# Minibinder design against a Clostridiales nucleotidyltransferase domain

A phenylalanine, set between a proline and a second phenylalanine in a short helix, marks one side of this site on a polymerase beta nucleotidyltransferase domain-containing protein from a Clostridiales bacterium. The site also includes a cluster of aspartates, several arginines and a leucine-rich helix. All structures and binding outcomes here are computed predictions, with no experimental measurements behind them.

Target sequence: MPFKHGVDEEWKQRLEGEIERMKSIFPTMGIQKALLFGSAARGDVTESSDIDLILIKDTEARFLDRLEEALAALEPRVDLDVLVYTPEEFEELVRTRPFFERALKEGRVLYEA

Starting binder: QLFKPGDRIEIDAFIDNEDDIDDVYFSLLILEEGGLKETTILDEEEAEELVEKGKKVPVKVVLTVPEDAYSKVFEKIIEKLKKVLGGNFTLRIQ

Structure prediction before any mutation:
């Protein structure tokens, strides 16, 4: 069975273009770090793939307000999943949760202040 | 689907691959961290073990729709779960 090679490559290019666009915005967001993880970071992109981001930011905002603020700043043009943690919160999660340990290990750093 | 603050939502679904585990876990994590109550949260390690054994992972979540400030984020999460869990996604409002 032939695979849909051209479709995956076109979607891959679209995701990378979106990533490059977002990298130009990160410096304005007051974040210390942006980490790409998931299928986009691994290069295992299909037509249903989205961008998964963890942003590290010193903030007193409530968790869901952080997400809304990030989405408002980034104005994503593809499906984007974003989490926003303080450095202290992220360090604790990496230490205690396999999901975050894997995200850090396999992730791609897009921005670091 | 039109949700109102205070609505109780039951979600039933199955996960059958590792990529879906991460996506569902991501969504459940947002609900938990955002203070949106859940009756059942996916145990990441147990879910990974079941998938390794070729078994489907049952996901049953009971949520209360949040106040208006979070309703758009909540709707995005529900749409994400519907997309990831596919046709075996049952949602009931009580």
């Amino acid at each position: 069975m032939p695979f849909k090679h051209g479709v995956d490559e076109e979607w891959k290019q679209r995701l990378e273009g979106e990533i490059e666009r977002m990298k130009s915005i990160f410096p304005t967001m007051g974040i210390q770090k942006a980490l790409l993880f998931g299928s986009a970071a691994r290069g295992d992109v299909t037509e249903s793939s989205d961008i998964d981001l963890i942003l590290i930011k010193d903030t007193e905002a409530r968790f869901l307000d952080r997400l809304e603020e990030a989405l408002a700043a980034l104005e994503p043009r593809v499906d984007l999943d974003v989490l926003v943690y303080t450095p202290e919160e992220f360090e604790e999660l990496v230490r205690t949760r396999p999901f975050f340990e894997r995200a850090l290990k396999e992730g791609r750093v897009l921005y670091e202040a | 689907q039109l949700f109102k603050p205070g609505d109780r939502i039951e979600i039933d679904a199955f996960i059958d691959n590792e990529d879906d585990i991460d996506d569902v876990y991501f969504s459940l994590l947002i609900l938990e961290e955002g203070g949106l109550k859940e009756t059942t949260i996916l145990d990441e390690e147990e879910a990974e073990e079941l998938v390794e054994k070729g078994k489907k992972v049952p996901v049953k979540v009971v949520l209360t729709v949040p106040e208006d400030a979070y309703s758009k984020v909540f709707e995005k999460i529900i749409e994400k779960l519907k997309k990831v869990l596919g046709g075996n996604f049952t949602l009931r409002i009580q």

The 94-residue starting binder laid its first helix across target F37, F63, L83 and F99, with its second helix beside target R102 and its third near the aspartates. Each variant was built on the current lead, the best design up to that point, and compared with it. Mutations always refer to the binder.

## E33F + Y70H

With E33F + Y70H applied, predicted binding was enhanced, and the variant became the current lead. In the first helix, E33 had rested against target F63 and Y85. Phenylalanine kept those contacts and reached target L93, plausibly suiting this nonpolar patch better than a carboxylate. Loop residue Y70 had no steady partner, whereas H70 lay against target L64 and hydrogen-bonded to target D65. Either mutation could have supplied the gain.

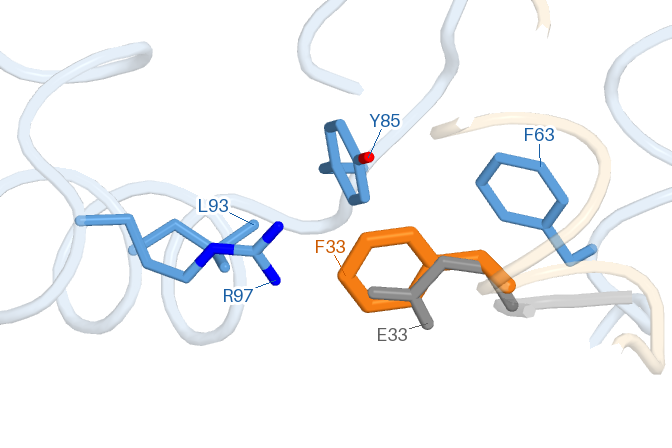
E33F beside target F63, Y85, L93 and R97, with the old side chain in gray, the new one in orange and target residues in blue. Only one of the repeated predictions is pictured each time, with dashes for its possible hydrogen bonds; the text counts only contacts that most of the models share.

## Y25F + F26M + K72R

The modelled binding outlook for Y25F + F26M + K72R was positive, and all three were carried forward. Position 25 stayed against target F99 without its hydroxyl. M26 occupied much the same hollow as F26, among target F37, D52, D81, L83 and F99, trading target I54 for V82. A flexible chain may fit this partly polar spot more easily than a ring. R72, in the third helix, only grazed target E68, while binder E44 gained a salt bridge to target R97.

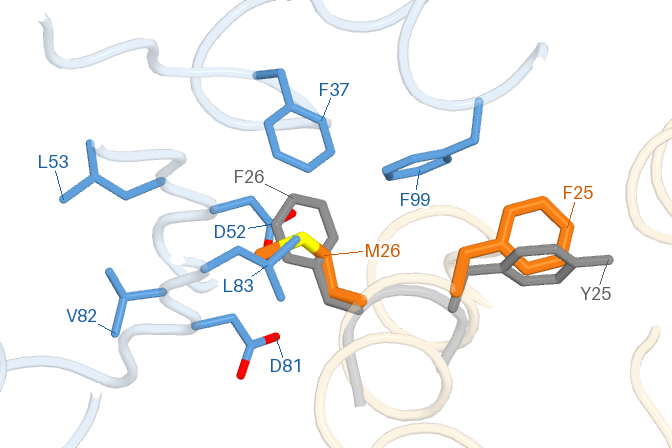
F26M and Y25F among target F37, D52, D81, L83 and F99.

## E10D + S71L

The computed verdict on E10D + S71L was improved binding, making this the current lead. Neither position, in the first strand and third helix respectively, touched the target steadily before or after. Elsewhere, binder D20 gained a hydrogen bond to target S39, binder D22 met target F37, and binder V73 replaced I30 against target L67. Any effect was presumably indirect.

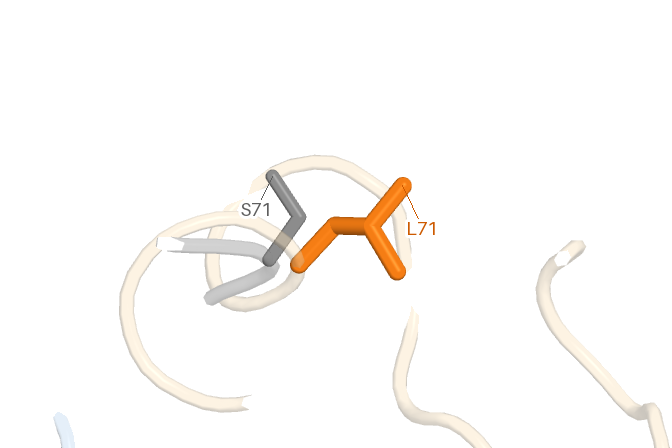
S71L, with no target residue close enough to be drawn.

## M26F + F33K + K80E

M26F + F33K + K80E was predicted to make the binder bind far worse and was discarded. In the third helix, K80 had formed salt bridges with target D50 and D81; glutamate put a negative charge beside them, which probably repelled. K33 paired with target E89 but gave up the ring's contacts with target Y85 and L93. F26 touched target F37 but lost D52 and D81. The individual costs could not be separated.

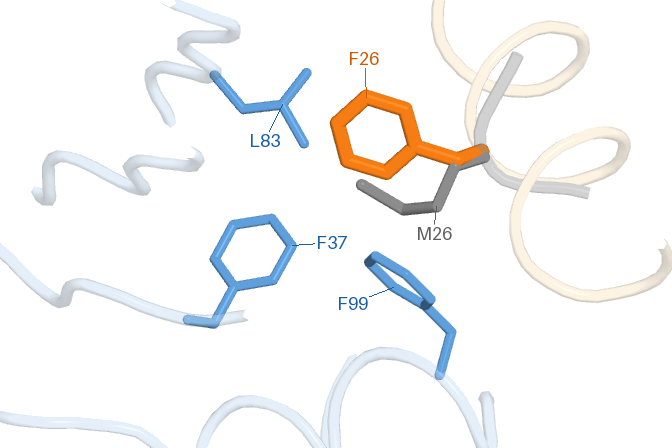
M26F near target F37, L83 and F99, with the old binder laid onto the new pose.

## R72K + K80N

In this model, R72K + K80N left the binder worse at binding, and the current lead stood. Position 72 had no steady contact with either side chain. N80 hydrogen-bonded to target D81 but lost the salt bridges to target D50 and D81. As with K80E, the result suggested that this acidic cluster prefers a positive partner.

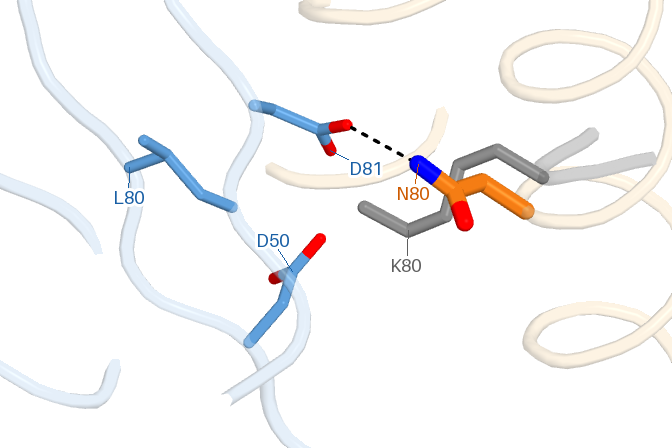
K80N beside target D50, L80 and D81.

## G34L + R72H + V73W

With G34L + R72H + V73W applied, predicted binding fell sharply, so none was kept. G34, in the first helix, had just brushed target F63 and L64; leucine pressed against L64. W73 extended valine's contact with target L67 to E68 and L71, and both H72 and W73 hydrogen-bonded to E68. However, binder F33 lost target L93 and binder L36 lost target L64. The added bulk may have displaced existing packing.

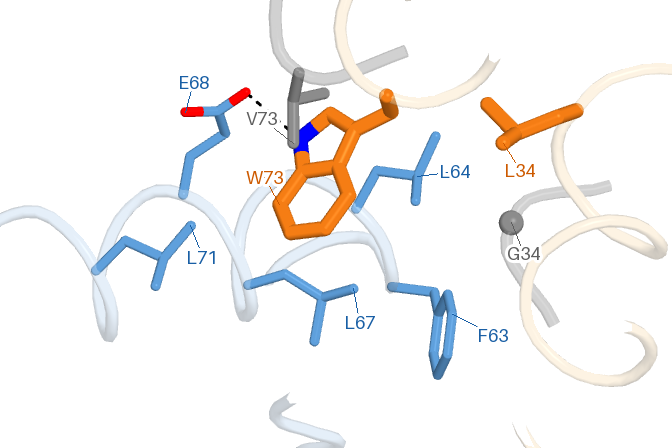
V73W and G34L against target F63, L64, L67, E68 and L71.

## E32D + E44K + R72Q

The modelled outlook for E32D + E44K + R72Q was strongly negative, and the variant was dropped. E32 and E44, from the first and second helices, had both formed salt bridges with target R97. The shorter D32 scarcely reached it, while K44 lay on target F99 with its charge near target R102. Q72 made no steady contact. A new bridge from binder E45 to target R102 evidently did not compensate.

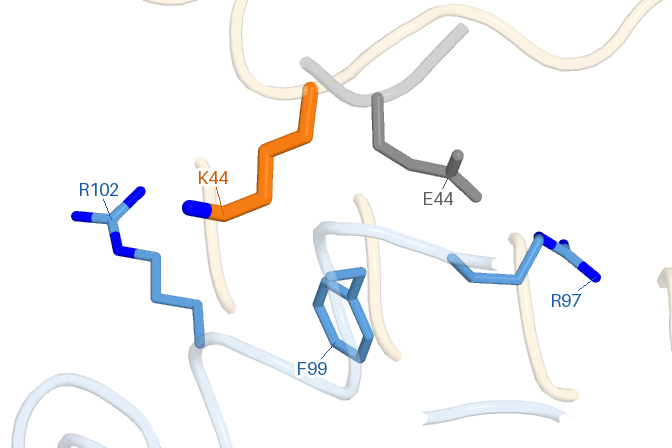
E44K near target R97, F99 and R102.

## E32Q + E45K + V73D

The computed verdict on E32Q + E45K + V73D was much worsened binding, leaving the current lead unchanged. The complex could not be placed reliably, so the new contacts were unknown. Previously, E32 had paired with target R97, E45 had rested on target P98 and V73 on target L67. Removing acids near the arginines and putting a charge against a leucine were both plausible liabilities.

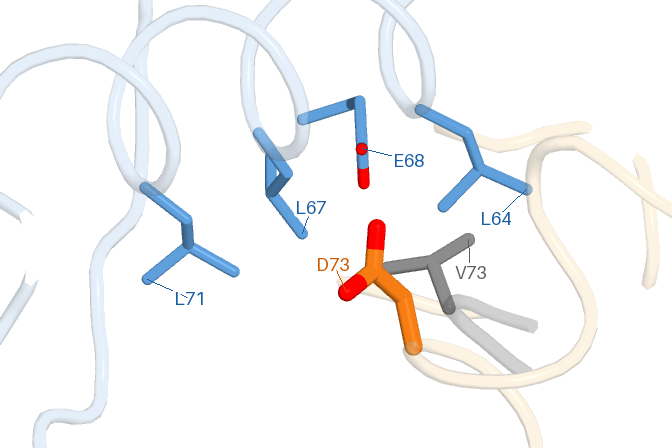
V73D with target L64, L67, E68 and L71.

## E32M + E44Y

E32M + E44Y was predicted to bind far worse and was set aside. Both salt bridges to target R97 disappeared. M32 found no steady partner, although Y44 lay against target F99 and R102 and hydrogen-bonded to the latter. Binder D22 also lost its bridge to target R102. Neutral contacts seemed a poor substitute for charge pairing along this edge.

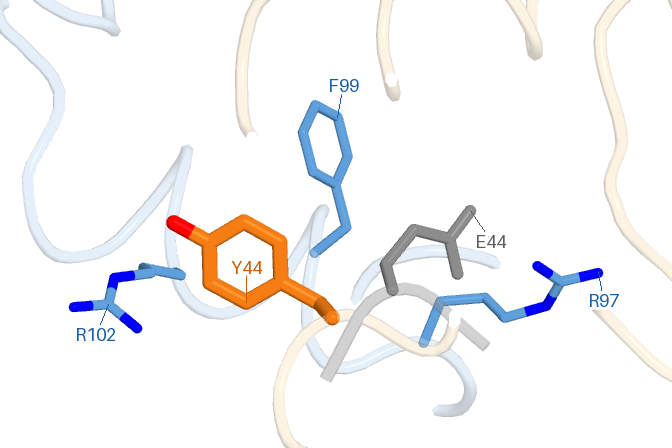
E44Y beside target R97, F99 and R102.

## E32L + F33N + G34S

In this model, E32L + F33N + G34S left binding much weaker, and the current lead was retained. L32 lost the bridge to target R97, and the small, polar N33 held only target F63, releasing Y85 and L93. S34 settled against target L64. Losing both a charge pair and aromatic coverage probably outweighed the contacts gained elsewhere along the first helix.

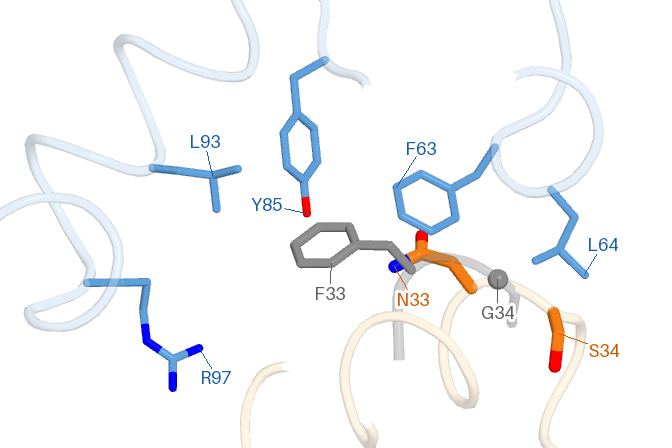
F33N and G34S near target F63, L64, Y85, L93 and R97.

## L29A + K37A + V73I

With L29A + K37A + V73I applied, predicted binding improved, and all three joined the current lead. I73 added target E68 and L71 to valine's contact with L67. Tryptophan had reached the same residues, so isoleucine may have offered that coverage with less bulk. In the first helix, A29 kept target L83 but gave up leucine's contacts with F99 and F100. Loop position 37 had no steady partner either way.

Elsewhere, binder I30 regained target L67, binder H70 hydrogen-bonded to target E68, and binder K80 added a bridge to target D52. The bond from binder D20 to target S39 vanished, as it had in several weaker variants, so it did not appear essential.

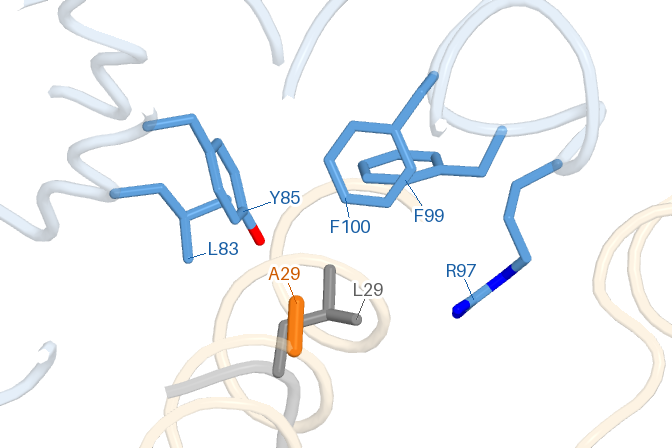
L29A among target L83, Y85, R97, F99 and F100.

## I30M + G34A + H70D

The modelled outlook for I30M + G34A + H70D was strongly negative, and nothing was carried forward. I30, in the first helix, had touched target L67, D81 and L83; methionine kept only L83. D70 bridged to target R62 but replaced histidine's hydrogen bonds to target D65 and E68 with a like charge beside D65. A34 met target L64 while binder L36 lost it, as with G34L, hinting that there was little room here.

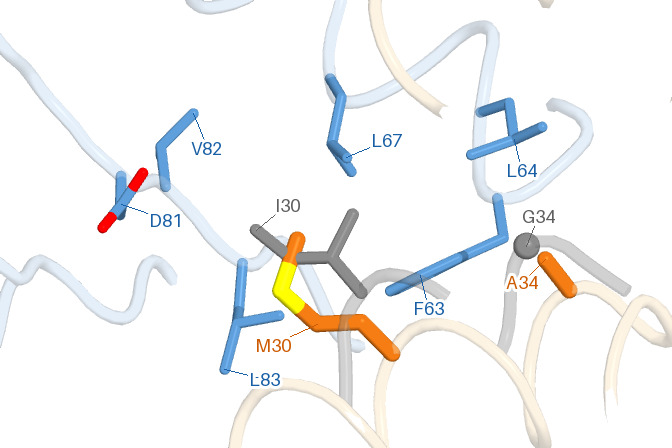
I30M and G34A near target F63, L64, L67, D81 and L83.

## F25V + S27K + I73N

The computed verdict on F25V + S27K + I73N was far weaker binding, so it was not adopted. V25 still touched target F99, but polar N73 only skimmed target L67, E68 and L71. In the first helix, S27 had grazed target D81; K27 bridged to D50 and D81, while binder K80 lost target D50 and D52. The new lysine may have competed with the old one as nonpolar packing weakened.

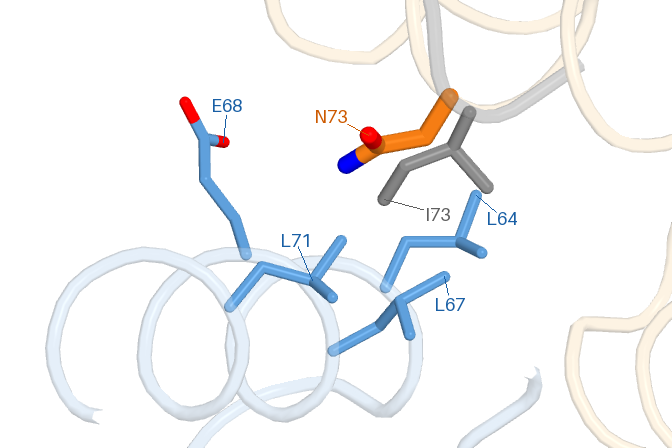
I73N beside target L64, L67, E68 and L71.

## L63V + G87K

L63V + G87K was predicted to bind about the same, and the current lead stayed. Neither position, in the second strand and a loop respectively, contacted the target steadily before or after. Binder M26 picked up target F99 while binder I30 and H70 shed some contacts, with no clear net effect.

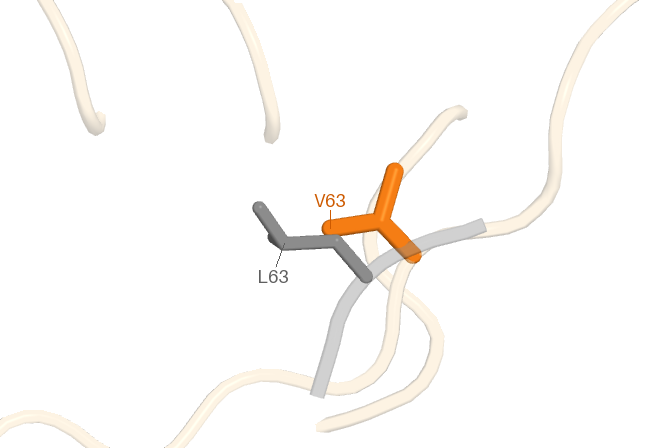
L63V, with no target residue within drawing range.

## D22S + E32Q + L36M

In this model, D22S + E32Q + L36M left the binder far worse at binding, and it was discarded. D22, in the first helix, had touched target G38 and bridged to target R42 and R102; serine held none of them. Q32 lost target R97, as did binder E44. Loop residue M36 preserved leucine's contact with target L64. The lost arginine pairings were the likeliest cause.

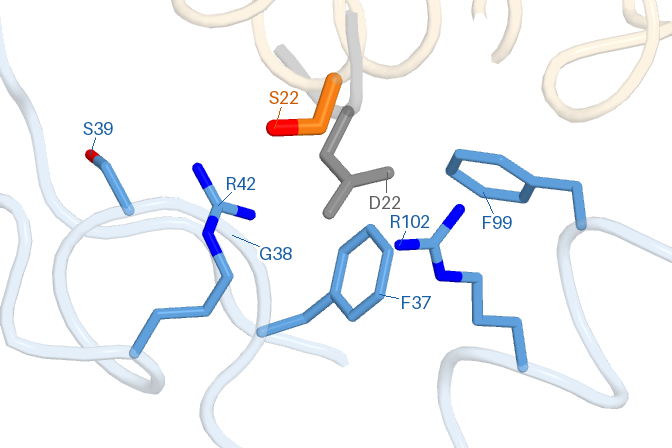
D22S near target G38, S39, R42 and R102.

## S27A + E75Y

With S27A + E75Y applied, predicted binding was reduced, and neither was kept. A27 lost serine's faint contact with target D81, and position 75, in the third helix, had no steady partner either way. Binder K76 actually gained a bridge to target D81 and a hydrogen bond to the backbone of target L80. The contacts did not explain the decline.

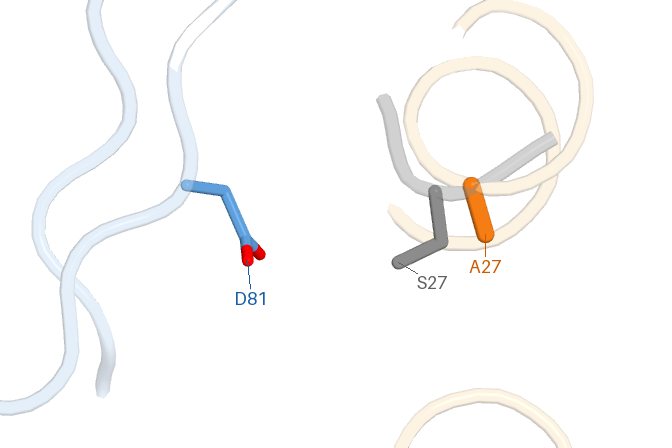
S27A beside target D81.

## L36M + E67Y

The modelled outlook for L36M + E67Y was negative, so the current lead held. M36 lay against target L64 as leucine had, and binder loop position 67 had no steady contact before or after. Binder H70 lost its packing against target D65 and its bond to target E68, but those losses had also accompanied the neutral L63V + G87K. The cause remained unclear.

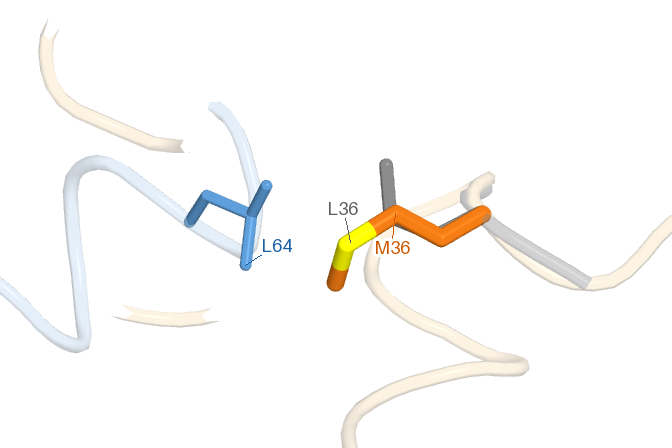
L36M against target L64.

## D19I + T40P + L63V

The computed verdict on D19I + T40P + L63V was improved binding, and the variant became the current lead. Loop residue D19 had grazed target R42, whereas I19 had no steady contact, and neighbouring binder D20 now formed a salt bridge with R42. Positions 40 and 63 had no steady partners before or after. Since L63V had appeared in a neutral variant, the loop mutations were the likelier contributors, though neither was tested alone.

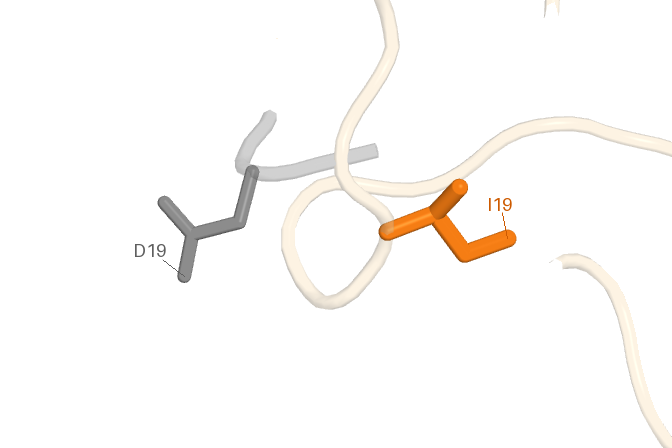
D19I, with the old binder laid onto the new pose and no target residue close enough to be drawn.

## The resulting design

The best design carried E10D + D19I + Y25F + F26M + L29A + E33F + K37A + T40P + L63V + Y70H + S71L + K72R + V73I. It was predicted to bind far better than the starting binder, with a confidently modelled interface.

Final binder: QLFKPGDRIDIDAFIDNEIDIDDVFMSLAILEFGGLAETPILDEEEAEELVEKGKKVPVKVVVTVPEDAHLRIFEKIIEKLKKVLGGNFTLRIQ

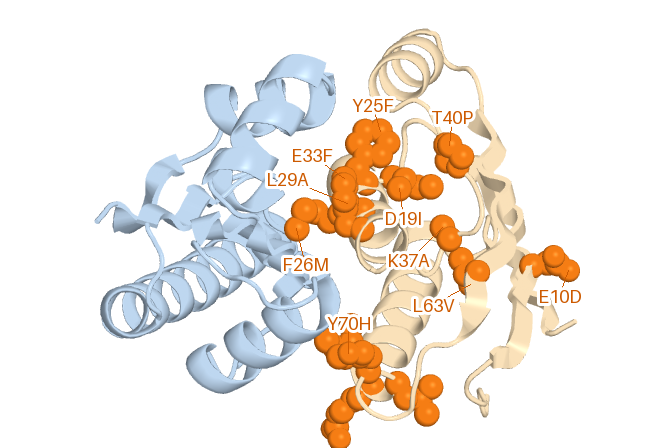
The final complex, with the target in pale blue, the binder in pale orange and side chains that differ from the start as orange spheres.

## What this target wants from a binder

The predictions favored a nonpolar first-helix face surrounded by matched charges, although mutations always came in groups and each preference is an inference. Binder F33 covered target F63, Y85, L93 and F100. Binder F25 met target F99, M26 and A29 met target L83, and I30 met target L67. Against the target's leucine-rich helix, the models favored a medium-sized hydrophobe such as isoleucine at binder position 73, leucine at 36, and histidine at 70 to bond with target D65.

The target's arginines called for acids: binder D20 and D22 at R42, D22 and E48 at R102, and E32 and E44 at R97. Every variant that replaced E32 was predicted to bind far worse. The target's aspartates called for lysines, with binder K80 at D50 and D81 and binder K83 at D79. Binder D23 remained close to that acidic cluster, and replacing it was never tested.

The predictions argued against neutralizing or reversing those paired charges, placing polar residues at binder positions 33 or 73, putting tryptophan at 73, or enlarging G34. Additional contacts were no guarantee of better predicted binding, particularly when established packing or salt bridges were lost alongside them.